The starting design was a 118-residue nanobody modelled against a putative pterin-4-alpha-carbinolamine dehydratase from Micromonosporaceae. Every structure and binding outcome here was predicted by computer, not measured.

Target sequence: MRALFGGRAKHDYLSDALTLLSGWTREGEQIRRTLVIDDTQHAALTERVKVVADALHLRPEISRRADRTQIRVGHGQEPLSEGEVLLAARIEDAYRAVTQS

Starting nanobody: QVQLVESGGGLVQPGGSLRLSCAASGFQLDDHIMIWVRQAPGKGPEWIAYILGGLQGPRDDSTKGRFTISRDNAKNTLYLQMTSLKPEDTALYYCARPSLSESGPDYRGPGTQVTVSS

Predicted structure:
Amino acid sequence: MRALFGGRAKHDYLSDALTLLSGWTREGEQIRRTLVIDDTQHAALTERVKVVADALHLRPEISRRADRTQIRVGHGQEPLSEGEVLLAARIEDAYRAVTQS
Amino acid sequence: QVQLVESGGGLVQPGGSLRLSCAASGFQLDDHIMIWVRQAPGKGPEWIAYILGGLQGPRDDSTKGRFTISRDNAKNTLYLQMTSLKPEDTALYYCARPSLSESGPDYRGPGTQVTVSS
């Protein structure tokens, strides 16, 4: 039935999944993405992220300073959930869509 | 009910190609991390490829450049395109939906056999 992973600890899979999110920085129990994008791209990205986050019942933090948009996922008080890792991956999809040439 | 069913395996000569399919039911593939795992005779399972949202790739350098994972959300089907096959690729291949939490269930299919014989 479950012989898939030979008894490996499940936290290894979360760590592996996080290594696939190039561009995201781990800060304790949060992950952060910093993007250099213009005001139009920032607005479009924010709307796309809001839709995905709402569907996942999550509240990422989005901030803007000059040409930098920063997105933080996770509460900092609890380990990252599967949904939070998926949200980060969906944010990468949104970023690609907004910046695709 | 969650179900995963693989197909597309078979006997192929070294240097050949195969495309494996994994039909999913009971859930949407794009809502979860999905992986391909292989298990060769006398060896433990090996996680070889992943897809997580729009992120995808080989997990293991030994298959880098030869295996490509993809997903068709309309068909709810996961694929593994295999090229430049070697005898060392002989294994049972299956798709899986692992849980990232200790308490969540893992799901896998029965697998499809790939045999690369010279």

Residues are numbered sequentially along each chain, not by an antibody scheme. The binder's CDR1 loop met target Arg90 through Asp30 and Asp31, while CDR2 laid Leu52 and Leu55 against target Ala89. In CDR3, Leu100 nestled among target Tyr13, Leu14, Glu82 and Val85, and Asp106 formed salt bridges with target Arg2 and Lys10. The framework took part too, with Trp47 resting on target Tyr13 and Asp16. Each round mutated the working design, meaning the best one so far.

In round 1, S99N and S101D were predicted to be detrimental to binding relative to the starting design. Both CDR3 serines had only grazed target Lys10, and the mutant could not be placed on the target with confidence. Such faint contacts did not explain the loss, and the pair was dropped.

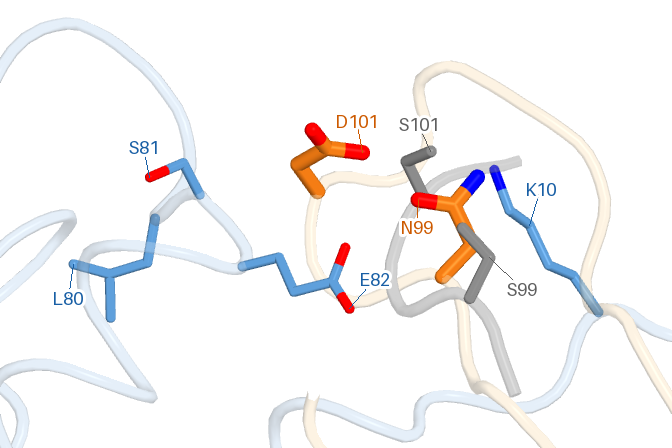
S99N and S101D near target Lys10 and Glu82, with old side chains in gray, new ones in orange and target residues in blue. Each close-up shows one of several predicted models, with close polar atoms joined by dashes; only those that persist from model to model count as bonds in the text.

Round 2 modified the binder through L52F and D106L, and its predicted affinity fell. Binder Leu52 had rested against target Leu86 and Ala89, and binder Asp106 had paired with target Arg2 and Lys10. No reliable pose emerged. A bulkier ring may have fitted poorly, or the lost charge may have mattered, and neither mutation was kept.

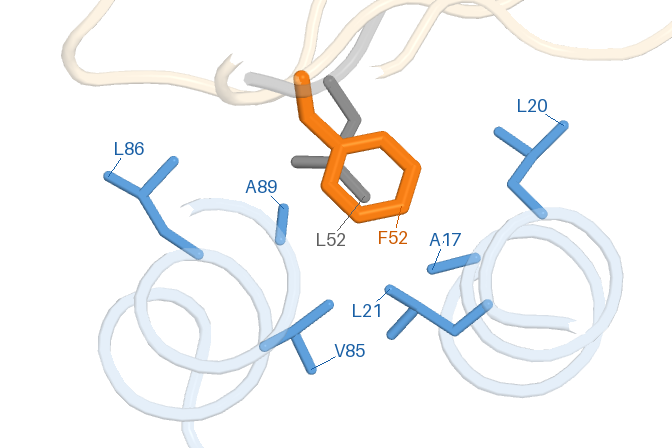
L52F among target Val85, Leu86 and Ala89.

Carrying D30V and L55F in round 3, the binder was computed to bind less well. Binder Asp30 had hydrogen-bonded to target Arg90 through its backbone, and binder Leu55 had touched target Leu21 and Ala89. Removing an acid near an arginine or enlarging the leucine could each have hurt, but the mutant's placement was too uncertain to tell. The starting design stayed.

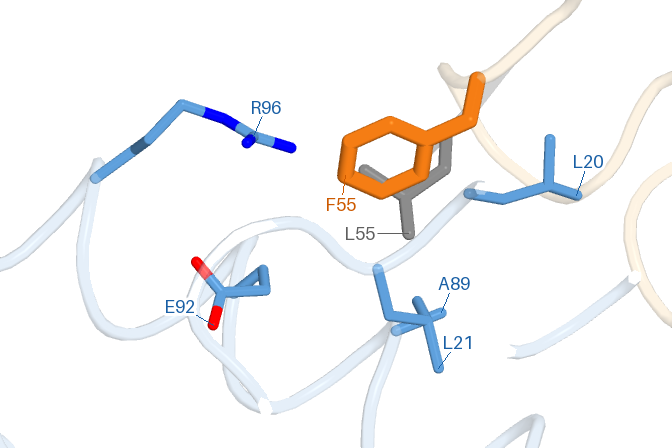
L55F beside target Leu20, Leu21 and Ala89.

In round 4, I33L and S99N were predicted to benefit binding, and the pair entered the working design. Binder Leu33 brushed target Leu20 as well as Ala17, while binder Asn99 added light touches on target Tyr13 and Glu82. Nearby, binder His32 gained a hydrogen bond to target Glu82, though binder Leu55 lost its hold on target Leu21. S99N had also been in round 1's losing pair, a reminder that a joint outcome says little about either member.

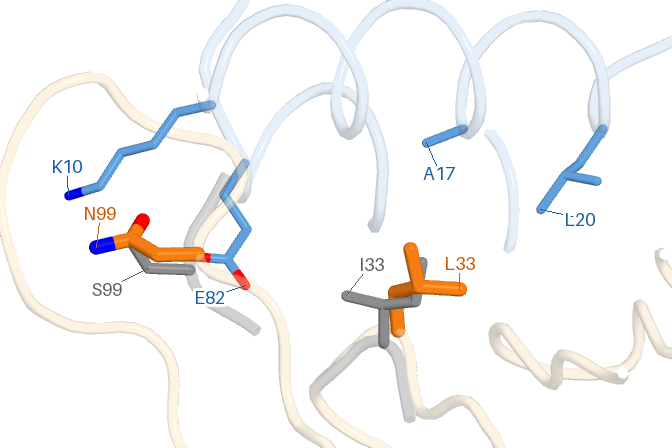
I33L and S99N with target Lys10, Ala17, Leu20 and Glu82.

Round 5 introduced E102R, and the modelled affinity held about steady. Binder Glu102 in CDR3 had scarcely reached target Lys10, and the arginine found no lasting partner. Tolerating a charge reversal suggested that this position contributed little to the interface. The working design kept its glutamate.

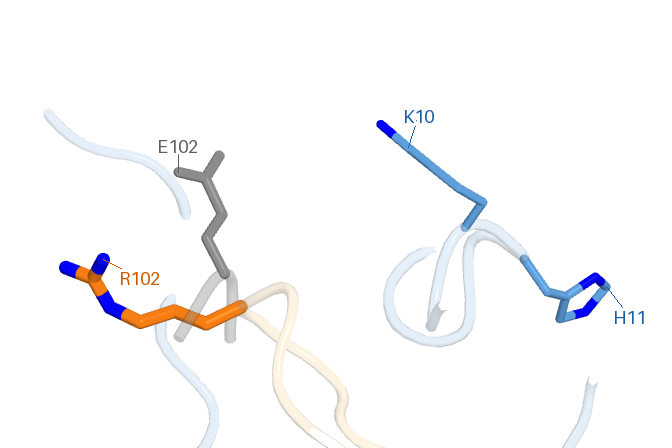
E102R near target Lys10 and His11.

With G54S, N99S and S103D in round 6, the binder was impaired in predicted binding, so all three were set aside. Binder Ser54 kept the glycine's backbone hydrogen bond to target Asp93 and added one from its side chain. Binder Ser99 made the same light contacts as the asparagine, but Asp103 lost the serine's slight touch on target Lys10, and binder Leu100 came off target Ala17. An added hydrogen bond did not guarantee a better design.

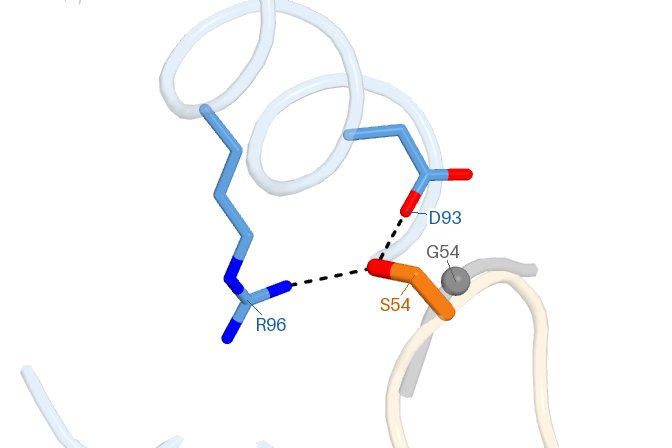
G54S beside target Asp93 and Arg96.

In round 7, L52M, L100M and P105W were expected to harm binding relative to the working design. Binder Met52 reached target Leu21 and Val85 in addition to Ala89, and binder Trp105 found target Met1 where proline had no steady partner. Binder Met100, however, lacked the leucine's contact with target Ala17. Flexible methionines may have cost more to hold still than the new packing repaid. None was retained.

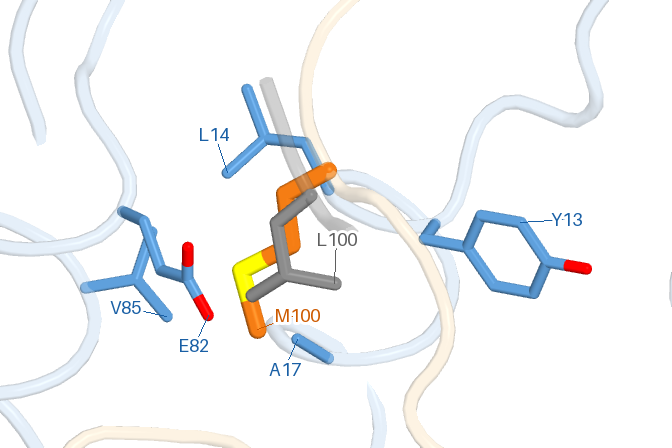
L100M among target Tyr13, Ala17, Glu82 and Val85.

Round 8 altered the binder through H32Y and P98I, and its computed affinity dropped. Binder Tyr32 lost the histidine's hydrogen bond to target Glu82, while binder Ile98 kept the proline's contact with target Tyr13 but gave up Leu4. The nanobody shifted, bringing its Leu55 onto target Leu20 and Leu21 but losing other packing on target Leu4, Phe5 and Asp16. The trade appeared unfavorable, and the working design stood.

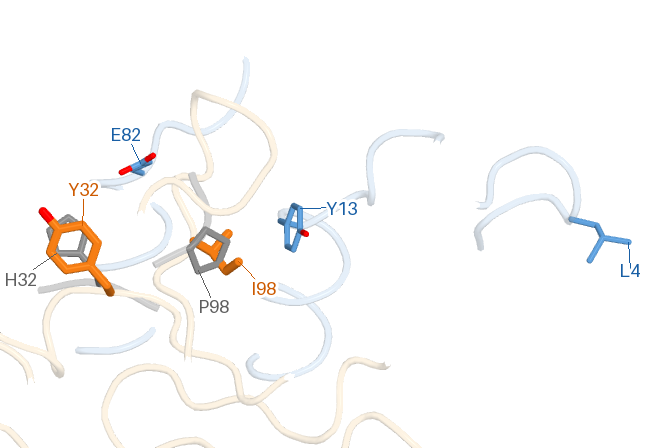
H32Y and P98I with target Leu4, Tyr13 and Glu82.

Carrying H32K and L55M in round 9, the binder was greatly impaired in predicted binding and had no dependable pose. The mutations replaced the histidine bonded to target Glu82 and the leucine lying on target Ala89. Long, flexible side chains may have been poor substitutes for these compact ones, though the blame could not be divided. Both were discarded.

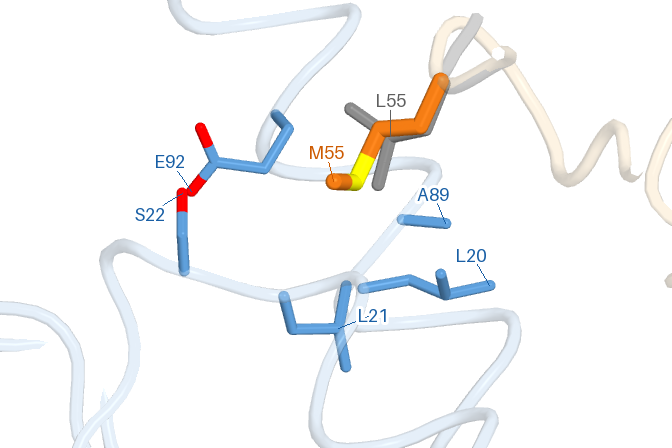
L55M, with the variant laid onto the earlier design's pose, near target Leu21, Ala89 and Glu92.

In round 10, I35V, L52F and R59H were predicted to be strongly detrimental, and were also dropped. Binder Ile35 had leaned on target Phe5, binder Leu52 on target Ala89, and binder Arg59 had formed a salt bridge with target Asp16. Histidine, shorter and mostly uncharged, would struggle to replace that bridge. As in round 2, a variant containing L52F could not be confidently placed, although that mutation was never tested alone.

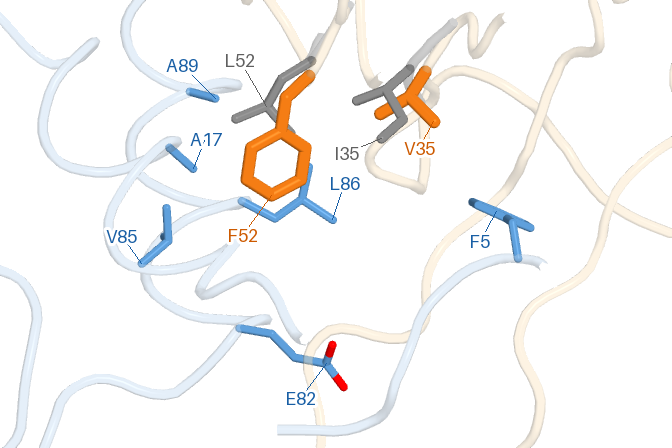
I35V and L52F with target Phe5, Leu86 and Ala89.

Round 11 changed CDR2 through G53N and G54H, and the predicted affinity declined. Binder Gly53 had skimmed target Arg90 and Asp93, and the backbone of binder Gly54 had hydrogen-bonded to that aspartate. The new side chains may have crowded the target's helix or strained the loop, but no trustworthy pose showed which. Both glycines remained.

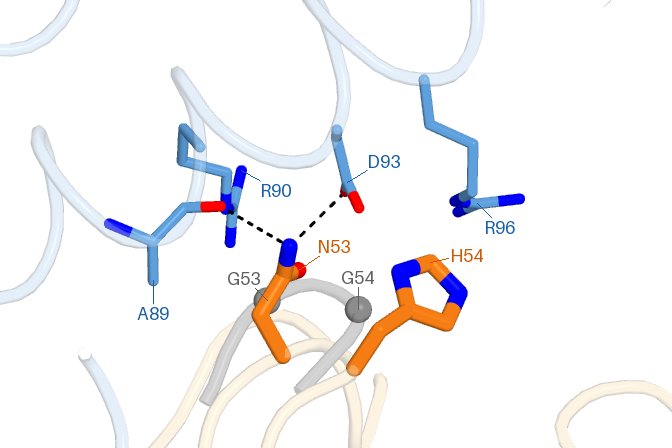
G53N and G54H facing target Arg90, Asp93 and Arg96.

With G53T and P105I in round 12, the binder was greatly improved in predicted binding and became the working design. Both positions had made little or no contact. Now binder Thr53 pressed against target Ala89 and Arg90, and binder Ile105 against target Tyr13. The pose shifted, with binder Ile35 also meeting that tyrosine and binder Trp47 hydrogen-bonding to it while resting on target His11. The new packing apparently outweighed the losses, which included the hydrogen bonds from binder His32 and Gly54.

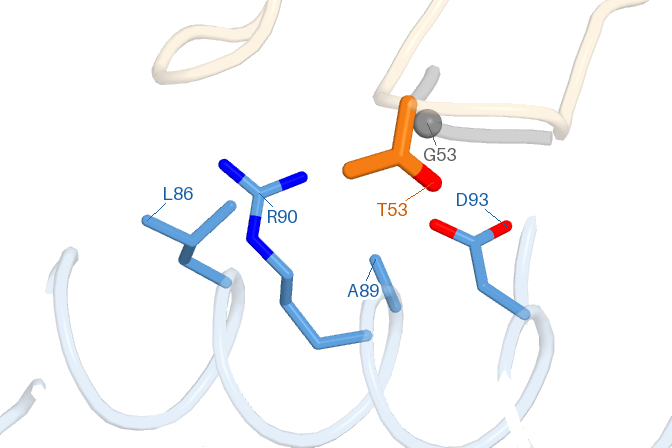
G53T beside target Leu86, Ala89, Arg90 and Asp93.

In round 13, L33V and L100W were computed to be highly detrimental relative to the new working design. Locally both looked productive: binder Val33 engaged target Glu82 and Leu86, and binder Trp100 kept most of the leucine's neighbors while hydrogen-bonding to the backbone of target Leu80. But the nanobody moved, and target Tyr13 lost its packing with binder Ile35 and Ile105 and its hydrogen bond with Trp47. The large indole may have pried that cluster apart. The pair was rejected.

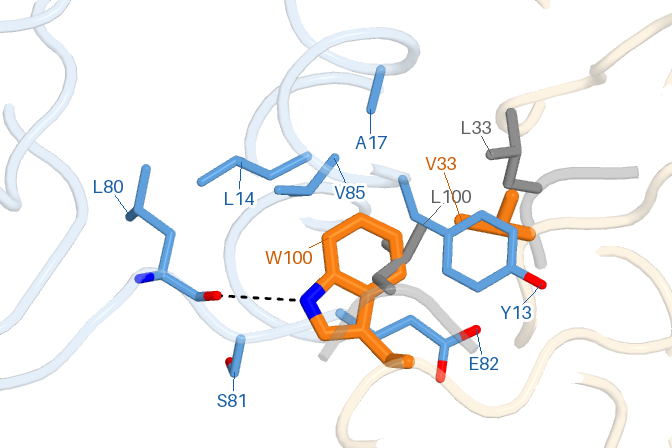
L33V and L100W with target Tyr13, Leu80, Glu82 and Val85.

Round 14 modified CDR3 through P98Y and S103T, and the modelled affinity fell sharply, leaving the working design unchanged. Binder Pro98 had sat against target Tyr13, and binder Ser103 against target Lys10, but their replacements made only glancing contacts. The pose shifted, and binder Ile35 and Trp47 lost the contacts gained in round 12. Again, a large loss accompanied a looser grip on target Tyr13.

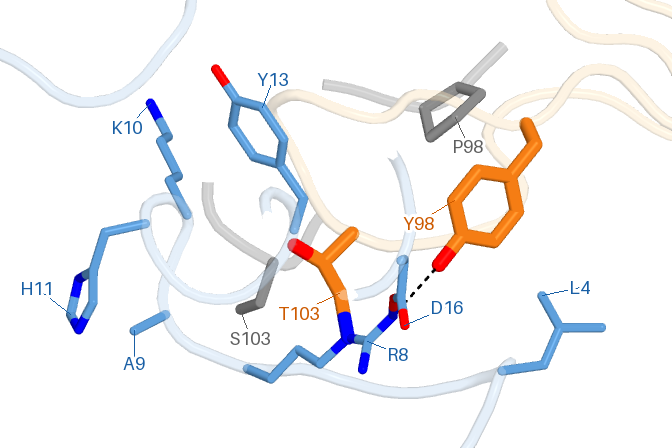
P98Y and S103T near target Lys10, Tyr13 and Asp16.

Carrying Q56T alone in round 15, the binder was improved in predicted binding, and the mutation was kept. This CDR2 position only brushed target Leu20 before and after, so the contacts did not explain the gain. The shorter, branched threonine may have steadied the loop.

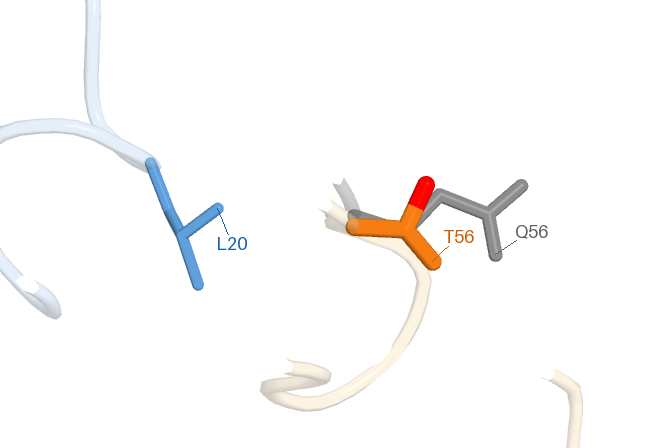
Q56T beside target Leu20.

In round 16, G54S, S101D and S103N were predicted to be beneficial, and all were carried forward. Where glycine had grazed target Asp93, binder Ser54 hydrogen-bonded to target Asp93 and Arg96. Binder Asn103 traded packing on target Lys10 for hydrogen bonds to the backbone of target His11 and Tyr13. Binder Asp101, at a previously idle position, bonded to the backbone of target Glu82 despite their like charges. G54S and S101D had each appeared in a losing set, so their value may have depended on their companions or the newer pose.

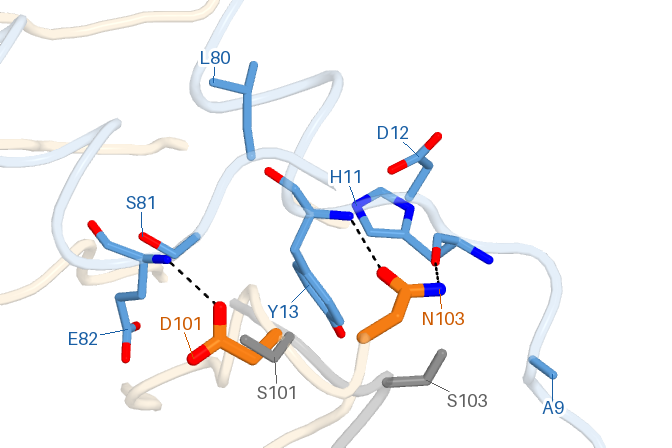
S101D and S103N with target His11, Tyr13 and Glu82.

The best design overall came from round 16 and was predicted to bind far better than the start, with a confidently modelled interface. It carried I33L, G53T, G54S, Q56T, S99N, S101D, S103N and P105I.

Final nanobody: QVQLVESGGGLVQPGGSLRLSCAASGFQLDDHLMIWVRQAPGKGPEWIAYILTSLTGPRDDSTKGRFTISRDNAKNTLYLQMTSLKPEDTALYYCARPNLDENGIDYRGPGTQVTVSS

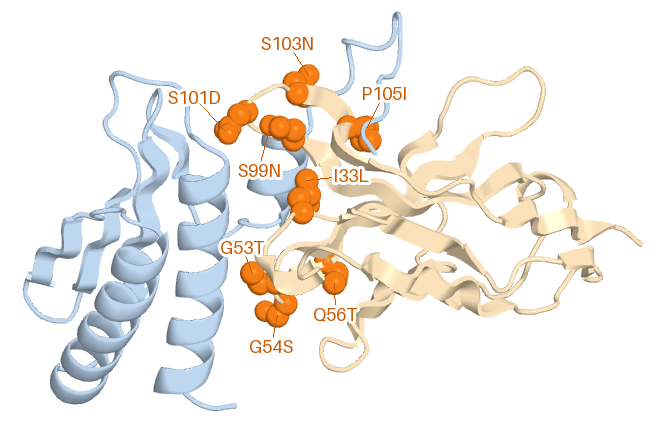
The whole final complex, with the target in pale blue, the binder in pale orange and side chains that differ from the start as orange spheres.

The predictions favored a binder that surrounded target Tyr13 with nonpolar side chains: Ile35, Trp47, Pro98, Leu100 and Ile105. They also favored modestly sized, branched residues against target Ala89, namely binder Leu52, Thr53 and Leu55. Polar partners bordered these patches. Binder Asp30 and Asp31 paired with target Arg90, binder Tyr50 bonded to target His11 and Asp16, and a small hydroxyl at binder position 54 reached target Asp93 and Arg96. Short polar side chains at binder positions 101 and 103 caught exposed target backbone.

The predictions disfavored variants with aromatic replacements at binder positions 52, 55, 98 or 100, or methionine in place of the leucines among them, although each was tried alongside other mutations. Above all, they argued against gaining local contacts at the cost of the packing around target Tyr13.